R89 stands out on this patch of the target: a long, positively charged side chain at the edge of a surface that is otherwise largely greasy or aromatic. Around it lie Y7, C87 and H86. Further along the same face, V22, Y25, Y29 and F58 form an oily hollow, and N11, Q15 and N18 offer polar groups between the two. The target is SKA complex subunit 1 from Neognathae, possibly one domain of it, a protein that helps chromosomes stay attached to spindle microtubules.

Target sequence: MKGRLTYDQINAVVQEINKAVVGKYKIMYQPLKSMSVPARNLYHRFMEEENKDTRGVFFIVEADIKEFTQLKLDKRFHSILNILRHCQRLREVRSSKLIRYVIC

The binder is a small protein of 81 residues built from four helices. Helix 1 lays L2, I6, L7, R9 and L10 along the hollow. Helix 2 begins at S13, near V14. Helix 3 brings N35, K36, E38, L39, N42 and I43 to Y7, C87 and R89, and helix 4 sets T55, D58, L59 and L62 against I83 and its neighbors.

Starting binder sequence: NLAYEILNRLNASARMQIAIEDGDAKAYEEAERENKKELNSNIRKKVKPGGDRDTYEDLLSLAEQSGDKELVAIIRKILSQ

Every structure and every binding outcome described here came from a prediction model; none was measured in a laboratory. In each round two swaps were made together on the parent sequence, meaning the best design so far, so an outcome belongs to the pair.

The first round made R9→M in helix 1 and I43→E in helix 3. The binder's R9 had lain against the target's F58, and I43 against C87. The binder bearing both swaps was predicted to stick to the target far worse than the parent sequence. The model could not settle on a binding arrangement, so no new contacts can be read. A likely factor is the negative charge of glutamate, placed where a greasy side chain had met C87.

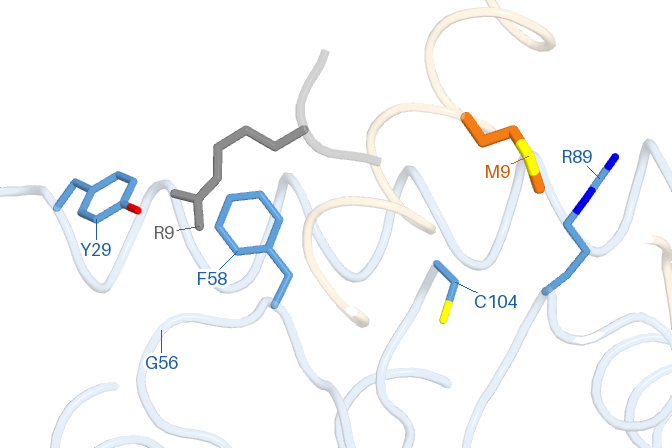
R9→M in close-up, laid onto the earlier pose, with the old side chain gray, the new one orange and target residues Y29, G56, F58, R89 and C104 blue. Dashes in these pictures mark polar contacts in a single prediction; the discussion ignores those that don't recur across predictions.

Round two took N35→H and K46→G, both in helix 3. N35 had hydrogen-bonded to the target's N11 and R89, while K46 had rested on H86 and Q88. Together the substitutions were predicted to reduce affinity for the target greatly, and again no reliable pose emerged. Glycine has no side chain with which to cover H86 and Q88, and histidine may not replace the amide's hydrogen bonds.

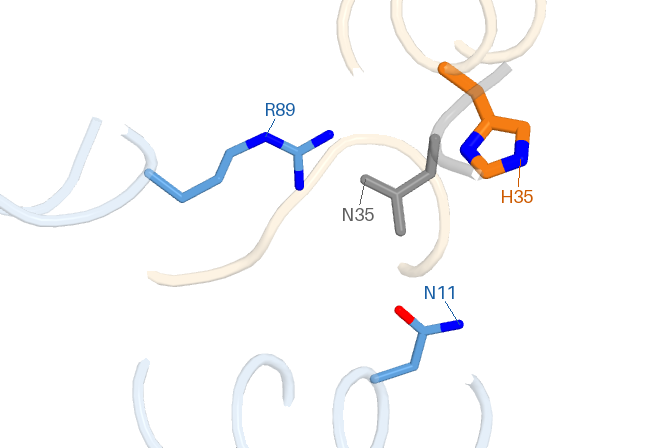
N35→H laid onto the earlier pose, beside target residues N11 and R89.

Next came R9→T and I43→L, at the positions that met F58 and C87. Carrying them, the binder was modelled as forming a far weaker interaction than the parent sequence's, without a dependable placement. Threonine is short and uncharged, so it probably cannot cover F58 as arginine did. Leucine is as greasy as isoleucine, and the contacts do not show whether its different shape mattered.

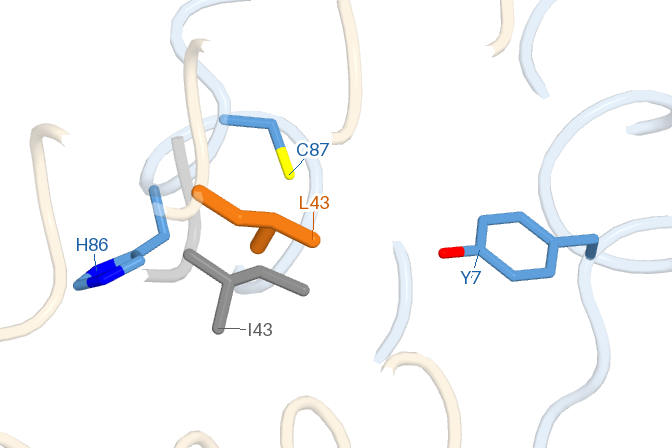
I43→L, with target residues Y7, H86 and C87.

The fourth round replaced two leucines with serine: L10→S in helix 1 and L59→S in helix 4. L10 had been buried among the target's N18, V21, F58 and I103, and L59 had covered I83 and H86. The binder with both serines was predicted to stick worse than the parent sequence, a plain loss rather than a large one. Here a pose was available: S10 had no lasting contact with the target and S59 only grazed I83 and H86. Nearby, S13 gained a hydrogen bond to R89, but the small polar side chains probably could not repay the lost greasy contact.

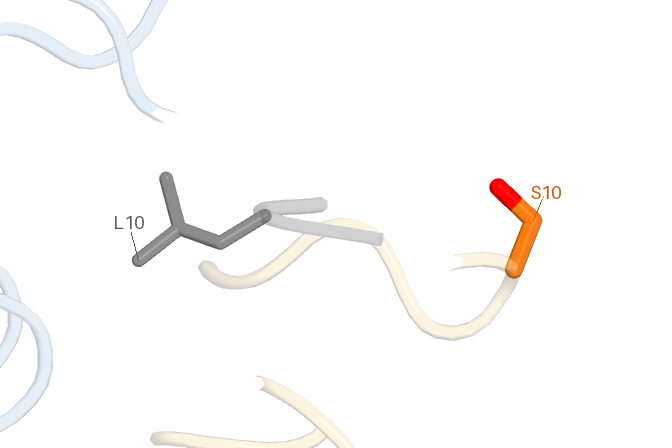
L10→S, with the old binder laid onto the new pose and no target residue close enough to be drawn.

S13→K, at the start of helix 2, was then paired with K46→F in helix 3. S13 had sat against the target's V14, and K46 against H86 and Q88. The substitutions were predicted to reduce affinity for the target severely, and the model offered no pose worth interpreting. A long, charged lysine is probably a poor neighbor for greasy V14.

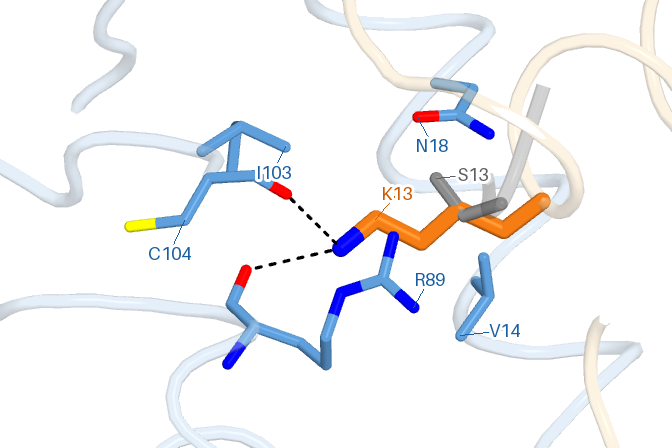
S13→K, near target residues V14, N18, R89, I103 and C104.

Round six turned to two helix 3 asparagines, with N35→Q and N42→G. N35 had hydrogen-bonded to N11 and R89; the side chain of N42 had hydrogen-bonded to the backbone of the target's C87 and packed on that residue. Carrying the pair, the binder was expected to interact far more weakly than the parent sequence, with its position left unresolved. Glycine removes the N42 side chain and its hydrogen bond outright. Glutamine keeps the amide at 35 but is longer, which may have misplaced it.

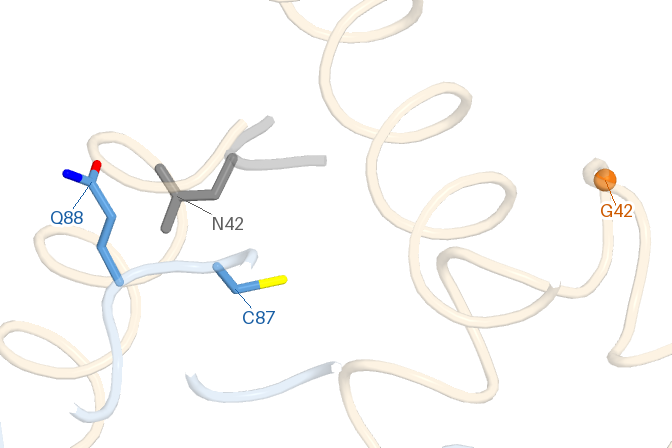
N42→G laid onto the earlier pose, with target residues C87 and Q88.

In the seventh round the swaps were Y28→L and I43→V, both in helix 3. Y28 had made only slight contact with the target's Q15, whereas I43 had packed on C87. The binder bearing them was predicted to stick far worse than the parent sequence, and no clear pose was returned. Valine is slightly smaller than isoleucine, so it may fill the space by C87 less fully, though Y28→L could equally be responsible.

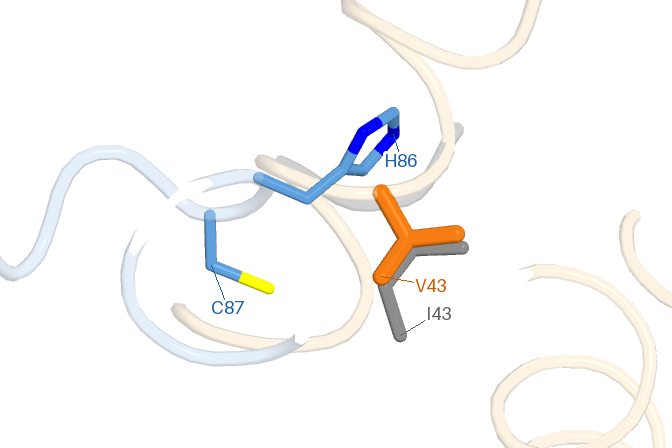
I43→V, with target residues H86 and C87.

L7→A in helix 1 and D58→L in helix 4 followed. L7 had packed on the target's V22, and D58 had lain against L5 and I83. This double substitution was predicted to reduce affinity for the target sharply, leaving no firm binding arrangement. Alanine is too small to cover V22 as leucine did. Leucine at 58 might have been expected to suit L5 and I83, and the contacts do not explain why it did not help.

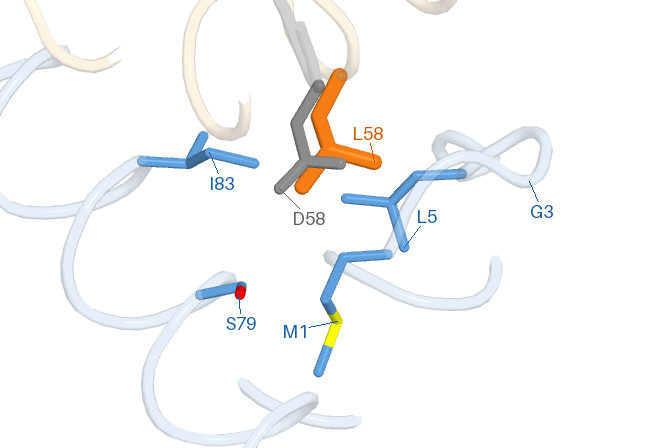
D58→L, near target residues M1, G3, L5, S79 and I83.

Round nine combined N35→L in helix 3 with L62→I in helix 4. N35 had hydrogen-bonded to N11 and R89, while L62 had nestled among the target's T6, Y7, I10 and I83. With these swaps the computed interaction was much weaker than that of the parent sequence, and the pose was too uncertain to use. Leucine cannot make the hydrogen bonds that asparagine had supplied, which is the simplest reading.

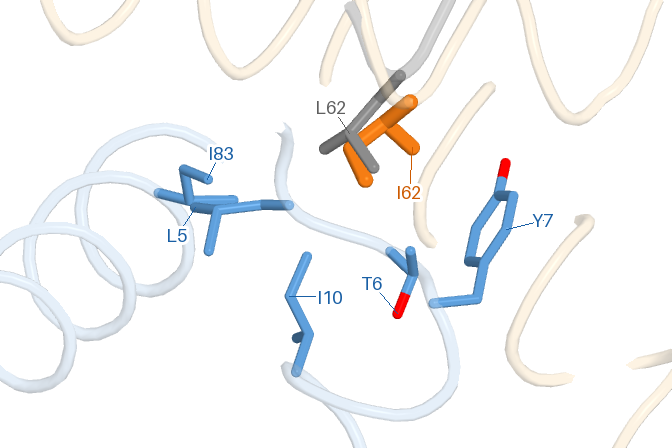
L62→I, with target residues L5, T6, Y7, I10 and I83.

E38→P and N42→K came next, again in helix 3. E38 had formed a salt bridge with the target's R89, and N42 had hydrogen-bonded to the backbone of C87. The binder bearing both was predicted to stick far worse than the parent sequence, with no settled pose. Proline gives up the negative charge that had paired with R89 and also tends to disrupt a helix.

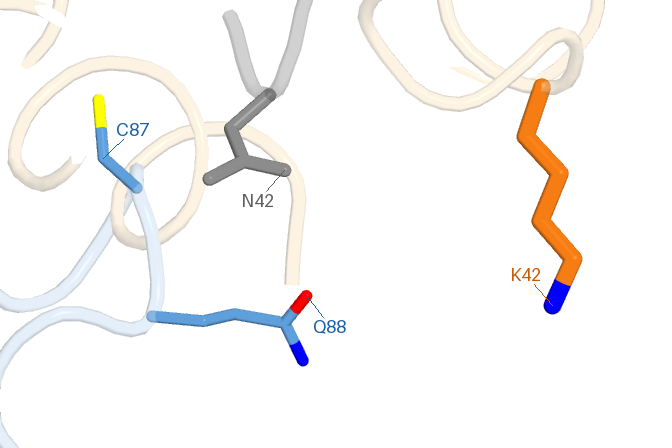
N42→K laid onto the earlier pose, with target residues C87 and Q88.

The eleventh round made N11→A, in the loop after helix 1, and E38→Y. N11 had packed on the target's C104, and E38 had paired with R89. The substitutions were predicted to reduce affinity for the target by a wide margin, and no pose could be trusted. Tyrosine is aromatic but uncharged, so it cannot restore the salt bridge to R89.

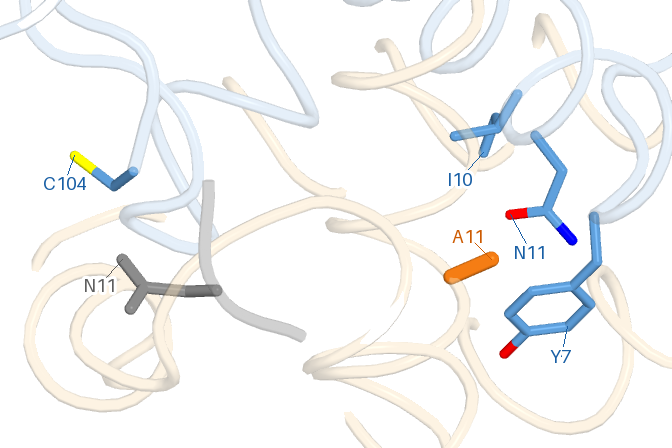
N11→A laid onto the earlier pose, with target residues Y7, I10, N11 and C104.

S13→L was then tried with Y28→T. S13 had touched V14, and Y28 had only brushed Q15. Carrying these swaps, the binder was predicted to interact far more weakly than the parent sequence. Yet L13 covered more of the target than serine had, reaching N11, V14 and Q15, while T28 made no lasting contact and T55 came away from N82. The added contacts do not explain the loss; crowding by the larger side chain is one possibility.

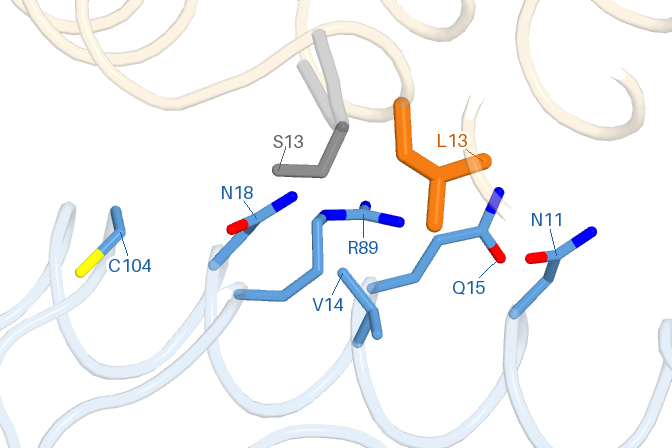
S13→L, with target residues N11, V14, Q15, N18, R89 and C104.

Round thirteen swapped L7→I in helix 1 and Y56→M in helix 4. L7 had packed on V22, and Y56 on the target's H86. The binder with both was predicted to stick far worse than the parent sequence, and its placement was unclear. Methionine lacks the aromatic ring that had faced H86, while isoleucine is as greasy as leucine but branches differently; either change could have contributed.

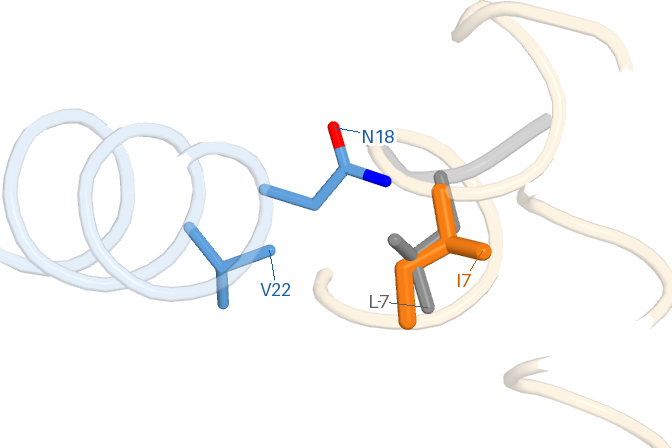
L7→I, with target residues N18 and V22.

The next pair was K36→E in helix 3 and T55→S in helix 4. K36 had lain along the target's Y7, and T55 against N82. The substitutions were predicted to reduce affinity for the target heavily, again with no usable pose. Glutamate is shorter than lysine and reverses its charge, so it may suit the face of Y7 poorly.

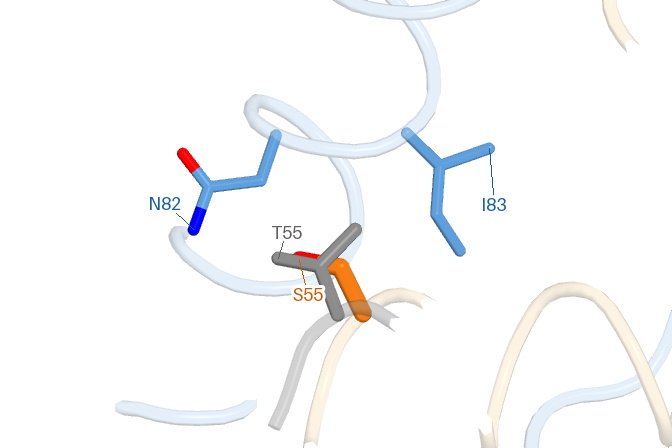
T55→S, with target residues N82 and I83.

Round fifteen made A14→G in helix 2 and K36→M in helix 3. A14 had barely met the target's N18, and K36 had packed on Y7. Carrying both, the binder was predicted to form a stronger interaction than the parent sequence's, so G14 and M36 were carried forward. M36 still packed on Y7 and G14 still only skimmed N18, while K46 and Y56 lost their contacts with H86. An uncharged, greasy side chain probably suits the tyrosine ring better, though the share owed to A14→G is unknown.

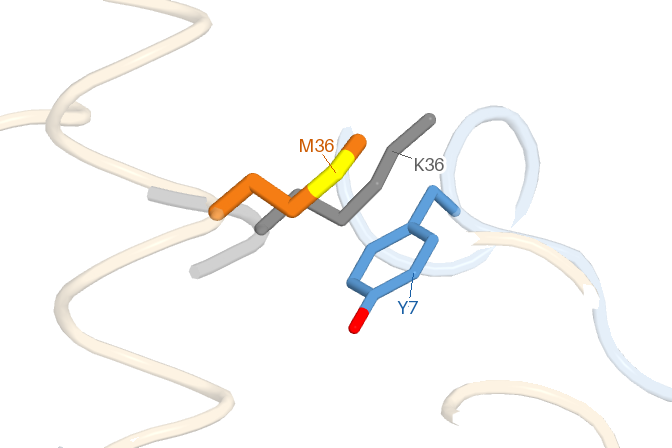
K36→M, with target residue Y7.

On this new parent sequence, E32→L in helix 3 was joined by T55→Y in helix 4. E32 had sat near the target's D8, a like charge, and T55 had packed on N82 and H86. The binder bearing them was predicted to stick far worse than the parent sequence. L32 barely reached N11. Y55 packed on I83 and H86 and hydrogen-bonded to H86, but L59 lost its contact with H86 and N42 its contact with Q88. The bulky ring may have displaced its neighbors.

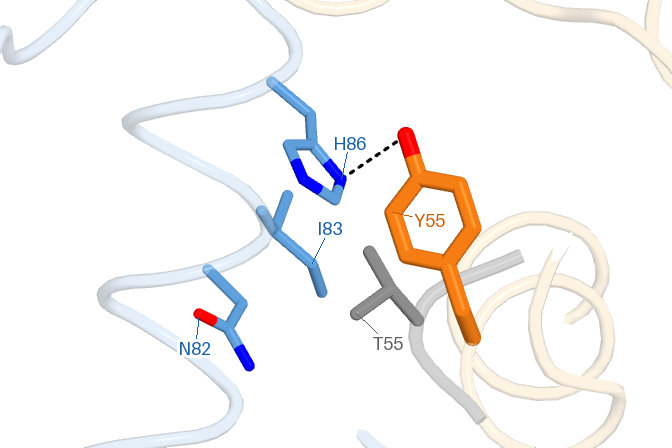
T55→Y, with target residues N82, I83 and H86.

Q17→Y in helix 2 and S66→T in helix 4 made up the next round. Q17 had packed on the target's Q15 and N18, with hydrogen bonds to N18 and to the backbone of Q15; S66 had touched Y7. The substitutions were predicted to enhance affinity for the target, and Y17 and T66 joined the parent sequence. Y17 gave up those hydrogen bonds but spread over Q15, N18 and K19, while T66 scarcely met Y7. The broad aromatic ring probably covers more surface than the amide did.

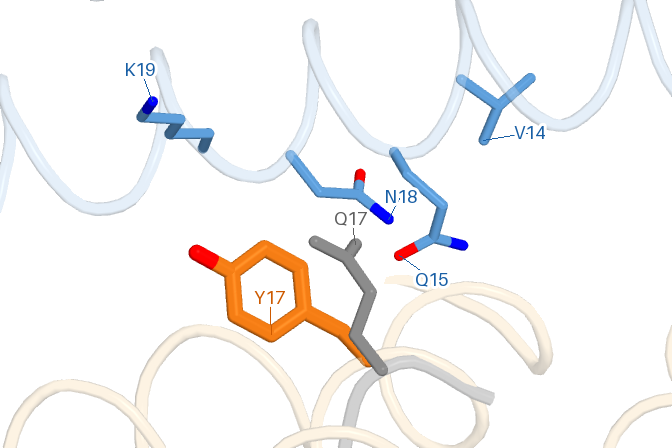
Q17→Y, with target residues V14, Q15, N18 and K19.

Round eighteen paired Y28→H with N42→Y, both in helix 3. Y28 had just grazed the target's N11. N42 had packed on C87 and Q88, with its side chain hydrogen-bonded to the backbone of C87 and its own backbone hydrogen-bonded to Q88. Carrying both swaps, the binder was predicted to interact far more weakly than the parent sequence. Y42 kept only packing on C87, and H28 had no stable contact. The lost hydrogen bonds are a likely cause.

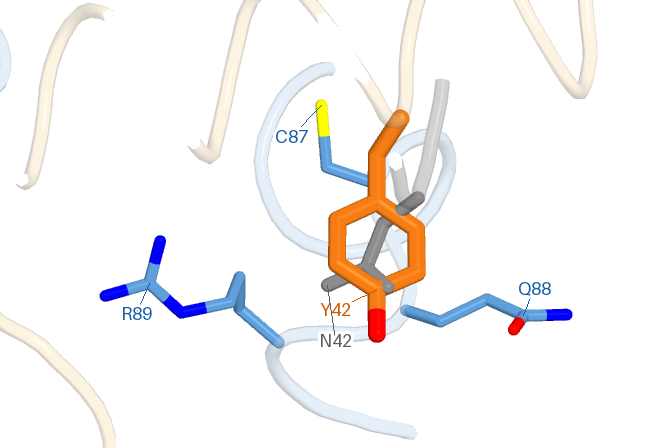
N42→Y, with target residues C87, Q88 and R89.

The last round made L2→V in helix 1 and S13→Y in helix 2. L2 had covered the target's K26 and Y29; S13 had hydrogen-bonded to N18 and, through its backbone, to Q15. The binder bearing both was predicted to stick far worse than the parent sequence. V2 kept Y29 but lost K26. Y13 packed on N11 and V14 and hydrogen-bonded to N11, yet S13's earlier hydrogen bonds were gone and L10 no longer touched F58. Tyrosine's bulk probably disturbed this tight spot.

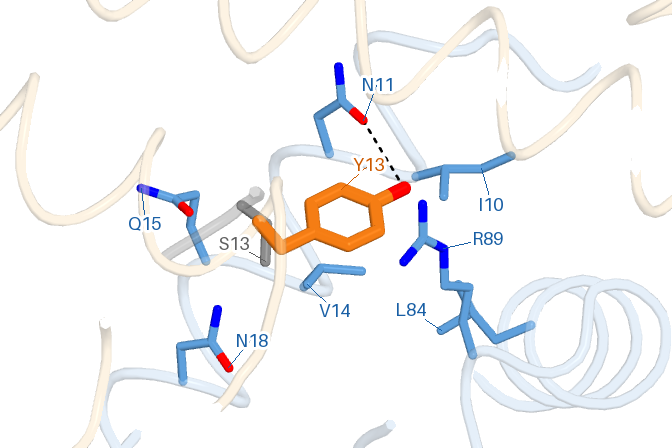
S13→Y, with target residues I10, N11, V14, Q15, N18, L84 and R89.

The best design overall is therefore the parent sequence from round seventeen, carrying A14→G, K36→M, Q17→Y and S66→T. It was predicted to bind far better than the starting binder, with a confident interface.

Final binder sequence: NLAYEILNRLNASGRMYIAIEDGDAKAYEEAERENMKELNSNIRKKVKPGGDRDTYEDLLSLAEQTGDKELVAIIRKILSQ

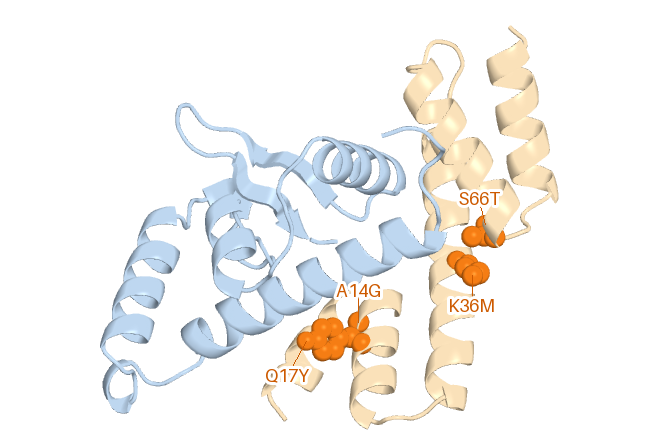
The whole final complex, with the target pale blue, the binder pale orange and the side chains that differ from the start shown as orange spheres.

What this target wants, as far as the predictions go, is a greasy core with a few well-placed polar groups. They favor leucine at binder positions 7, 10, 59 and 62, facing V22, F58, I83 and Y7, and isoleucine at 43 beside C87, where glutamate, leucine and valine all appeared in losing pairs. At 36, over Y7, they favor methionine; lysine gave way to it, and glutamate fell in a losing pair. At 17, a broad aromatic ring suits Q15, N18 and K19.

The polar positions look just as particular. Glutamate at 38 answers the positive charge of R89, and asparagines at 35 and 42 supply hydrogen bonds that no replacement tried there was seen to recover. Position 13 seems to call for something small, since lysine, leucine and tyrosine all came with large predicted losses. Threonine at 55 fared better than the pairs containing serine or tyrosine. The predictions advise against charge beside C87, against cutting back the leucines, and against judging a swap by added contacts alone. Because swaps always came in pairs, each of these lessons remains a strong hint rather than an isolated result.